Designing a Minibinder for an AcrR Family Regulator

The binder covers a mostly helical surface of an AcrR family transcriptional regulator from Allocatelliglobosispora scoriae. Hydrophobic side chains lie there among acidic and basic ones, and the 93-residue binder meets them with its first three helices.

Target sequence: MDEIAELSGVSKPMVYAYLGTKDELFVACLNREAGRLLESVAGVIDPTLPPDQQLWRGLRAFFAYVGAHRDGWAVLYRQARSSEPFATELALMRRRMVDVIAEKLAAALEAEGRKVGEDELVTMAFALVGAGESLADRLADSPDEDPERTATRMMNAVWLGAGQLLHGEKWRPAPPAPEAAP

Starting binder: MDEEEIRFLVRFIRRFLDDYRDNPRAIRFLAEQLREPDAEERRELLRKIVDALSDDEDEEERRRARRIIEEMDDEEERRLVRIVEEVVEEYLQ

Every structure and binding effect here is a computer prediction, not a measurement. Each mutant is made from the best design so far and compared with it, and all swaps are in the binder.

1. Predicted binding by the Leu53Ile mutant resembles that of the best design so far, the starting binder. Both isomers only graze target Lys22 from helix 3, so moving the side chain's branch point changes little. Leu53 stays.

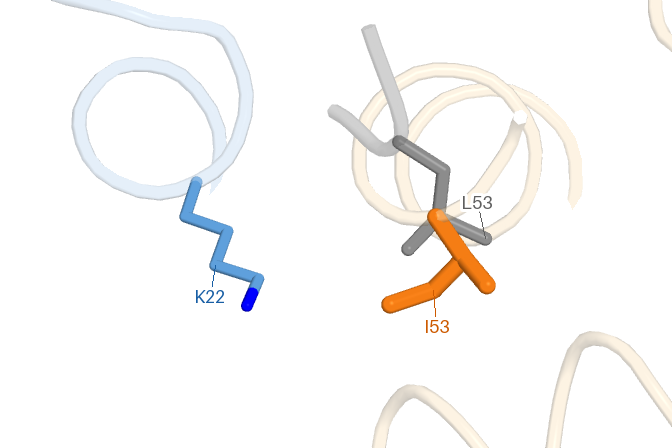
Leu53Ile beside target Lys22, with the old side chain gray, the new one orange and target residues blue. Dashes in these pictures mark polar contacts in a single prediction; only those that persist from model to model count as bonds in the text.

2. The predicted effect of Lys48Arg on binding is neutral. The helix 3 lysine rests against target Leu25 and Ala28; arginine keeps the positive charge but touches only Leu25. The Ala28 contact seems dispensable, and the swap is not kept.

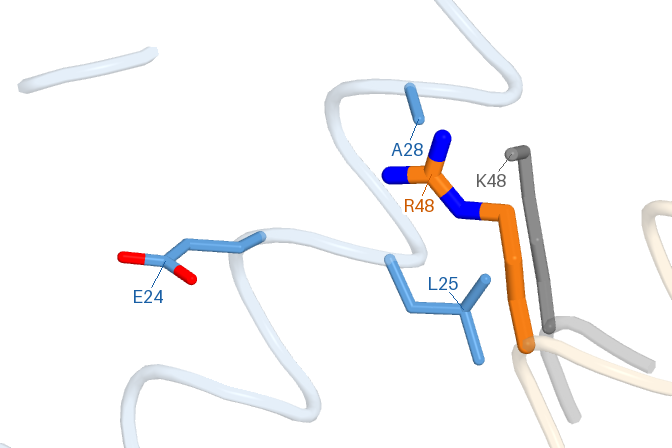
Lys48Arg with target Glu24, Leu25 and Ala28, the old binder overlaid on the new pose.

3. With Arg25Glu and Asp51Thr, the binder is predicted to bind less tightly, and no reliable pose emerges. Arg25, in helix 2, forms salt bridges with target Asp71 and Asp141 and hydrogen bonds to the backbone of target Arg70 and Ala140. Asp51 only brushes target Thr21. Placing an acid between two aspartates is the likelier cause, though neither swap is tested alone. Both are dropped.

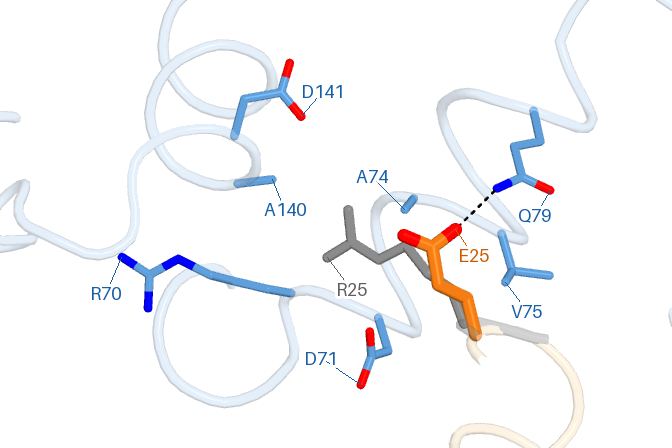
Arg25Glu among target Arg70, Asp71, Ala74, Ala140 and Asp141.

4. Basically, Phe16Glu pushes predicted binding downward. The helix 1 ring lies against target Lys22 and Leu25, which glutamate hardly reaches. Although an acid might pair with lysine, this spot appears to favor a broad nonpolar surface. Phe16 stays.

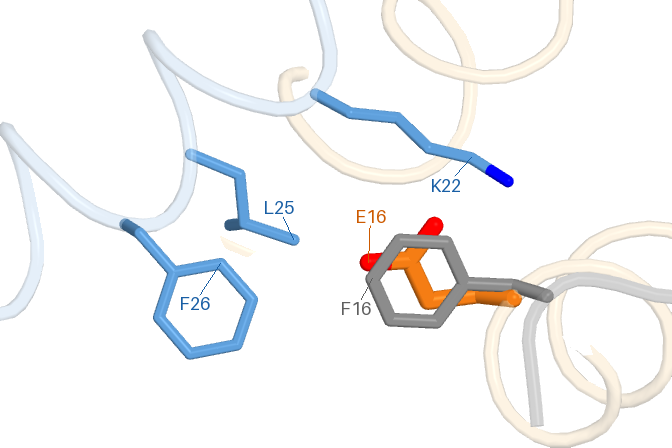
Phe16Glu near target Lys22, Leu25 and Phe26.

5. The Phe16Tyr, Glu36Lys and Lys48Leu mutant is expected to bind as well as the best design so far. Tyr16 preserves the ring's contacts, and Leu48 still meets target Leu25. Lys36 gives up salt bridges to target Arg32 and Arg36 for one to target Glu33, while sitting near Arg36's like charge. Binder Phe29 also loses target Val75. Gains and losses may cancel; the mutant is set aside.

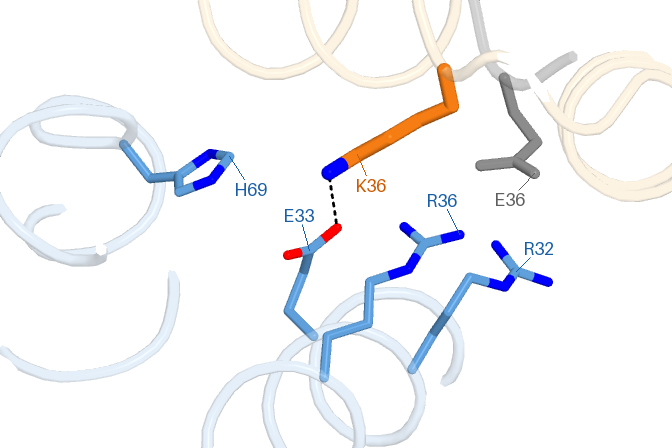
Glu36Lys with target Arg32, Glu33, Arg36 and His69.

6. Given Ile49Phe and Asp51Met, the model expects unaltered binding. Despite its size, Phe49 skims target Leu25 just as isoleucine does. Met51 makes a backbone hydrogen bond to target Thr21, and binder Leu45 gains contact with target Arg32. These additions bring no evident benefit, and neither swap is kept.

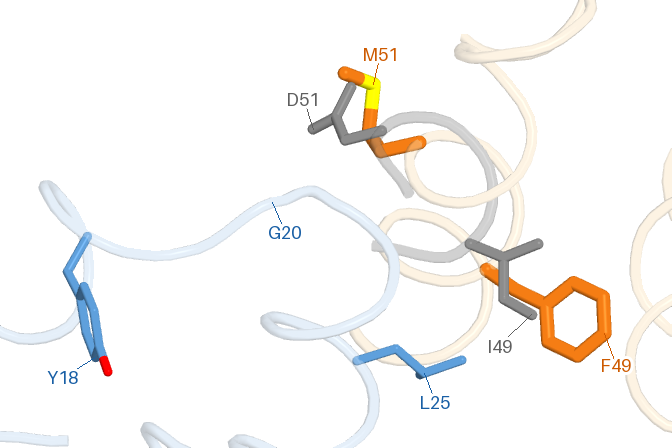
Asp51Met and Ile49Phe with target Tyr18, Gly20 and Leu25.

7. Predicted binding by the Phe29Ile, Glu41Arg and Arg47Lys mutant trails far behind the best design so far, with no dependable pose. Phe29, in helix 2, nestles against target Phe26, Cys29, Glu33, Gly72 and Val75, a space isoleucine may fill poorly. Glu41Arg puts a positive charge where an acid pairs with target Arg32. Arg47 has no lasting target contact. The effects cannot be separated, and all three swaps are dropped.

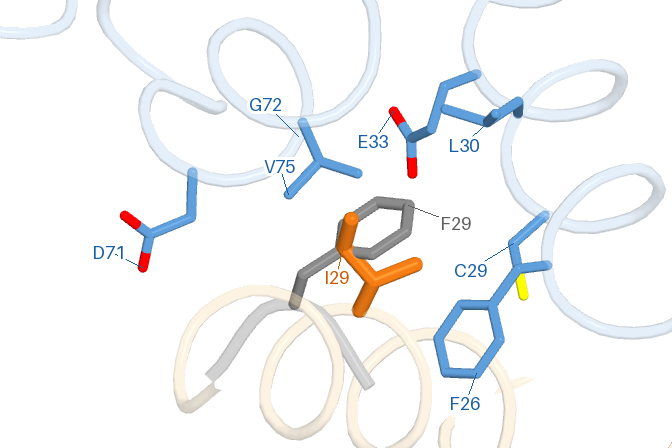
Phe29Ile among target Phe26, Cys29, Glu33, Gly72 and Val75.

8. The predicted effect of Phe29Lys is strongly detrimental, and the model cannot place the binder with confidence. This swap isolates position 29. A flexible, charged chain is presumably a poor substitute for a flat ring on this largely nonpolar patch. Phe29 stays.

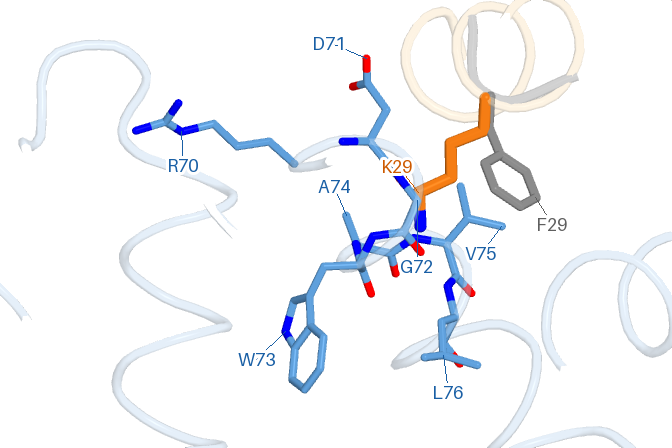
Phe29Lys laid onto the earlier pose, near target Asp71, Gly72, Val75 and Leu76.

9. With Asp19Ala, Glu41Lys and Leu45Ala, the binder is predicted to bind far less tightly, again without a trustworthy pose. The swaps remove the acids that pair with target Lys22 and Arg32, and shorten the leucine that covers target Leu25. Any of these losses could matter, and none of the swaps is kept.

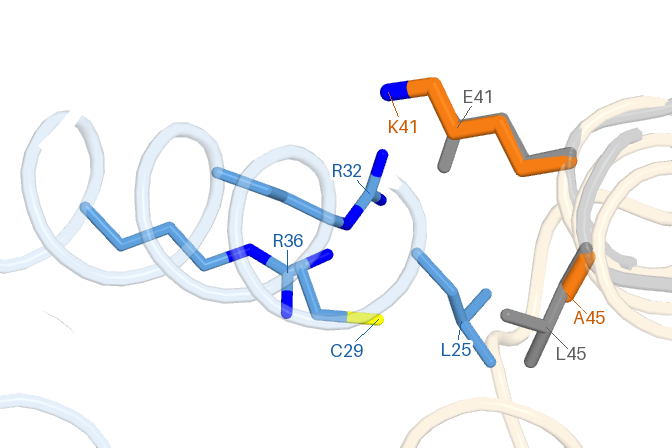
Glu41Lys and Leu45Ala laid onto the earlier pose, with target Leu25, Cys29, Arg32 and Arg36.

10. Basically, Glu41Gln leaves predicted binding where it is. The helix 3 salt bridge to target Arg32 gives way to hydrogen bonds with target Arg32 and Arg36. A neutral acceptor apparently serves as well as an acid here, though Glu41 stays.

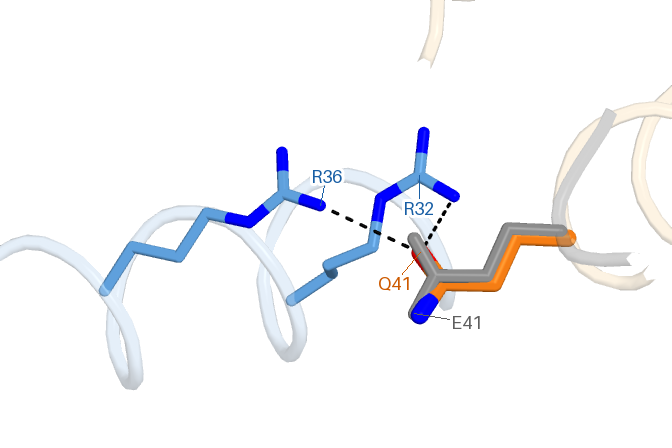
Glu41Gln with target Arg32 and Arg36, the old binder overlaid on the new pose.

11. The Pro37Ala and Ile49Leu mutant is expected to bind more tightly than the best design so far. Loop residue 37, previously without a steady contact, now grazes target Arg32, and binder Glu36 gains a backbone hydrogen bond to that arginine. Leu49 touches target Leu25 as lightly as before. Removing proline may let the loop settle, but neither swap is isolated. Both are carried forward.

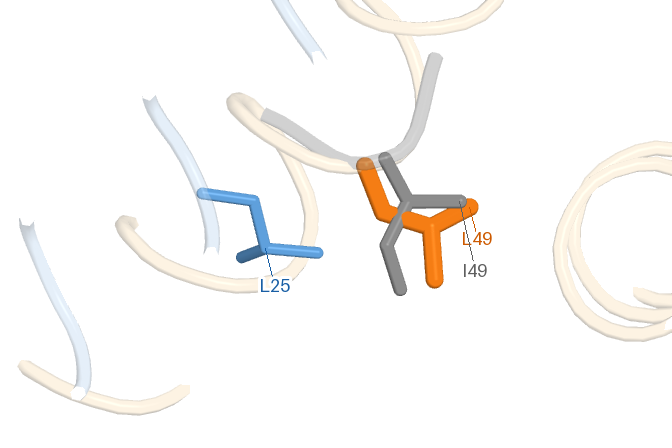
Ile49Leu beside target Leu25.

12. Given Asp19Lys and Arg28Glu, the model expects diminished binding. Each reverses the charge of a salt bridge partner: Lys19 no longer engages target Lys22, and Glu28 sits against target Asp71, now acid to acid. Binder Phe16 also loses target Lys22, and binder Ala52 loses target Thr21. Charge mismatch at either site could be responsible, and both swaps are dropped.

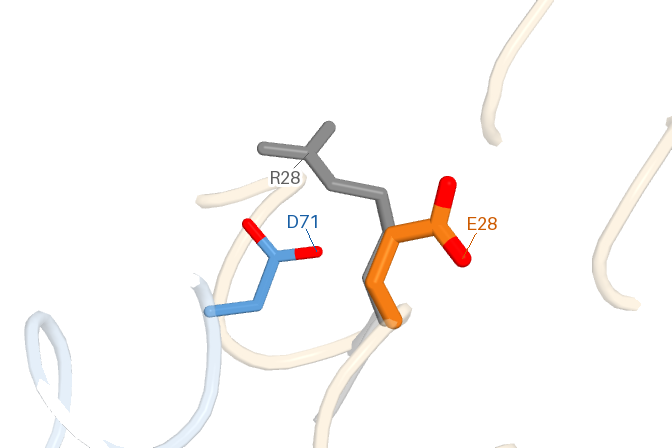
Arg28Glu beside target Asp71.

13. Predicted binding by the Glu32Gln, Lys48Leu and Glu89Arg mutant surpasses that of the best design so far. In helix 2, Glu32 hydrogen bonds to target His69; Gln32 instead leans on that histidine and bonds to the backbone of target Ala68, something an amide donor can do. Leu48 keeps target Leu25, a good nonpolar match, but loses Ala28. Position 89 stays clear of the target. No single swap can take the credit, and all three are carried forward.

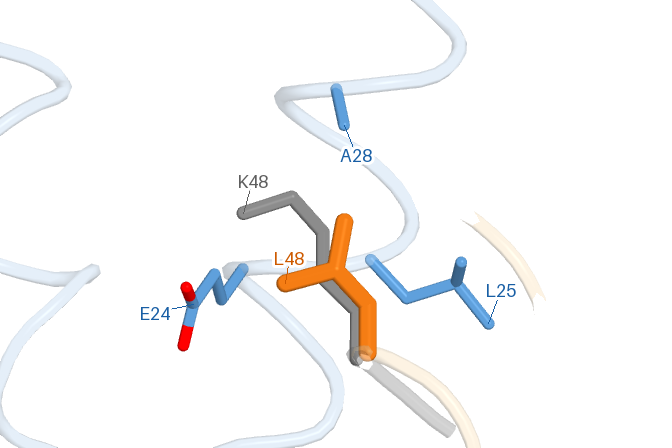
Lys48Leu with target Glu24, Leu25 and Ala28.

14. The predicted effect of Phe29Asn is severely detrimental, leaving no credible pose. The ring now contacts target Phe26, Cys29, Asp71, Gly72, Val75 and Leu76. Asparagine is uncharged, so the trouble at this position probably goes beyond charge to the loss of the large hydrophobic ring. Phe29 stays.

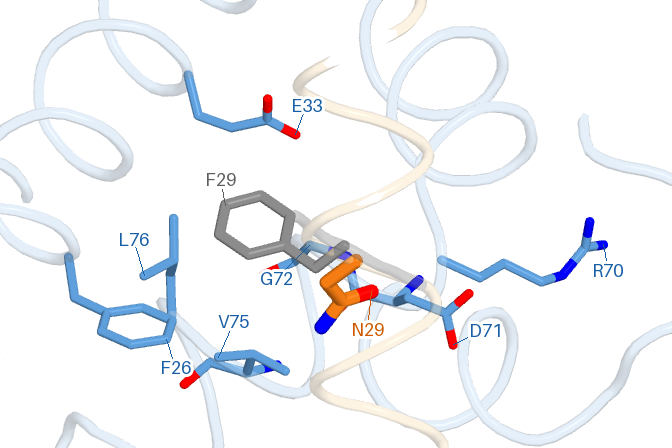
Phe29Asn laid onto the earlier pose, near target Phe26, Asp71, Gly72, Val75 and Leu76.

15. With Ala26Val, the binder is predicted to bind more tightly. The helix 2 alanine scarcely reaches target Val75, whereas valine presses against both Val75 and target Phe26. Its two extra carbons likely fill spare room on the patch that binder Phe29 also uses. Although binder Gln32 loses its contact with target His69, the swap is carried forward.

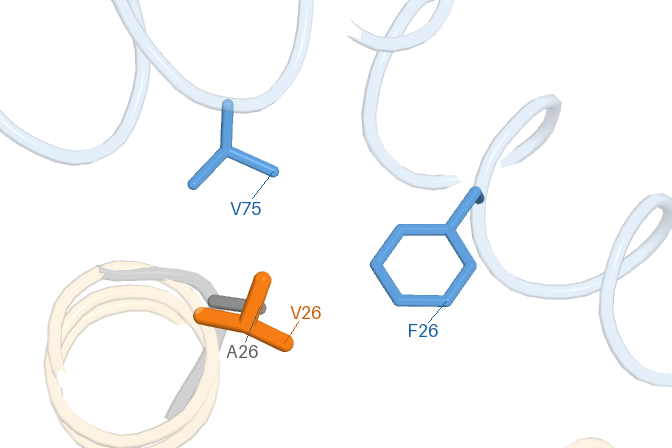
Ala26Val with target Phe26 and Val75.

16. Basically, Asp2Leu, Ala39Glu and Ser54Pro move predicted binding nowhere. None of these positions holds a steady target contact before or after. Binder Glu36 gains a backbone hydrogen bond to target Arg36, without apparent benefit. The swaps are not kept.

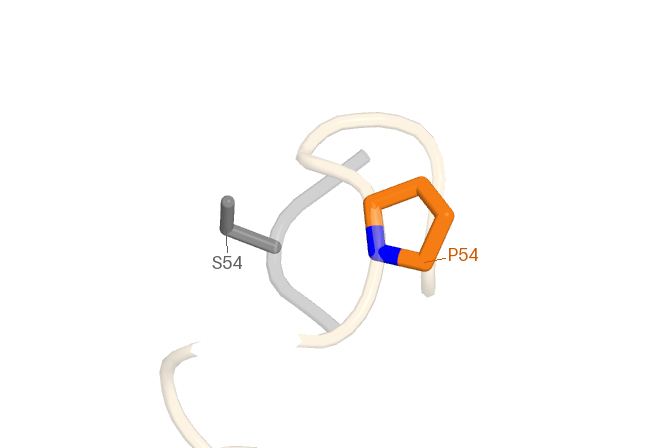
Ser54Pro, with the old binder overlaid on the new pose and no target residue close enough to draw.

17. The Phe8Leu, Gln33Ala and Ile83Lys mutant is expected to bind less tightly than the best design so far. Gln33, in helix 2, lies against target Cys29 and hydrogen bonds to target Arg32 and Glu33; alanine merely brushes Arg32. That loss may explain the result, even as binder Gln32 regains target His69. Positions 8 and 83 lie off the interface, but replacing their hydrophobic side chains could disturb the binder's fold. All three swaps are dropped.

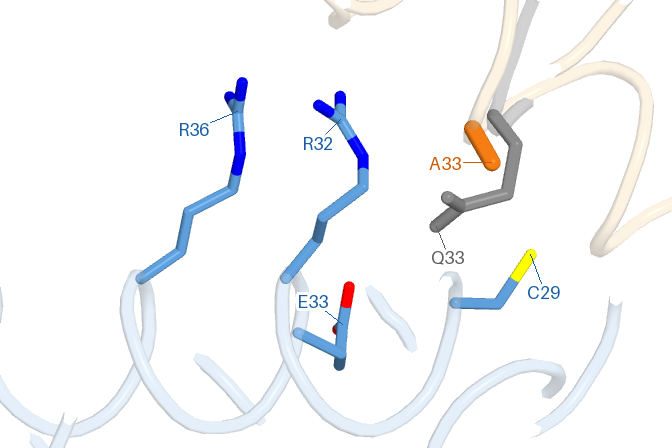
Gln33Ala with target Cys29, Arg32, Glu33 and Arg36.

The best design overall is mutant 15, which carries Ala26Val, Glu32Gln, Pro37Ala, Lys48Leu, Ile49Leu and Glu89Arg. It is predicted to bind far better than the starting binder, with a confidently modelled interface.

Final binder: MDEEEIRFLVRFIRRFLDDYRDNPRVIRFLAQQLREADAEERRELLRLLVDALSDDEDEEERRRARRIIEEMDDEEERRLVRIVEEVVREYLQ

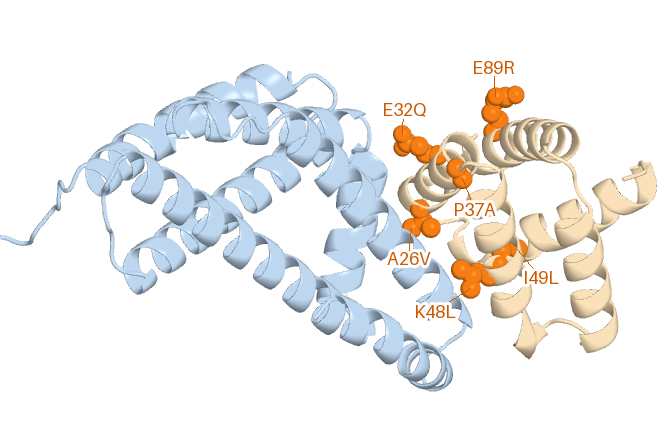
The final complex, with the target pale blue, the binder pale orange and side chains that differ from the start as orange spheres.

Against this target, the predictions favor hydrophobic cover for the patch around target Phe26 and Val75: phenylalanine at binder position 29 and valine at 26, with Tyr20 alongside. They also favor an aromatic ring at binder position 16, against target Lys22 and Leu25.

Around this center, they favor complementary polar groups. Binder Arg25 and Arg28 face target Asp71, with Arg25 also reaching target Asp141, and binder Asp19 faces target Lys22. Binder position 41 takes glutamate or glutamine opposite target Arg32, while binder Gln32 and Gln33 supply hydrogen bonds. Binder positions 36, 48, 49 and 53 appear more forgiving.

The predictions disfavor lysine or asparagine at binder position 29 and glutamate at 16. With less certainty, because these swaps come in groups, they also argue against acids at 25 or 28, positive charges at 19 or 41, and trimming 33 or 45 to alanine.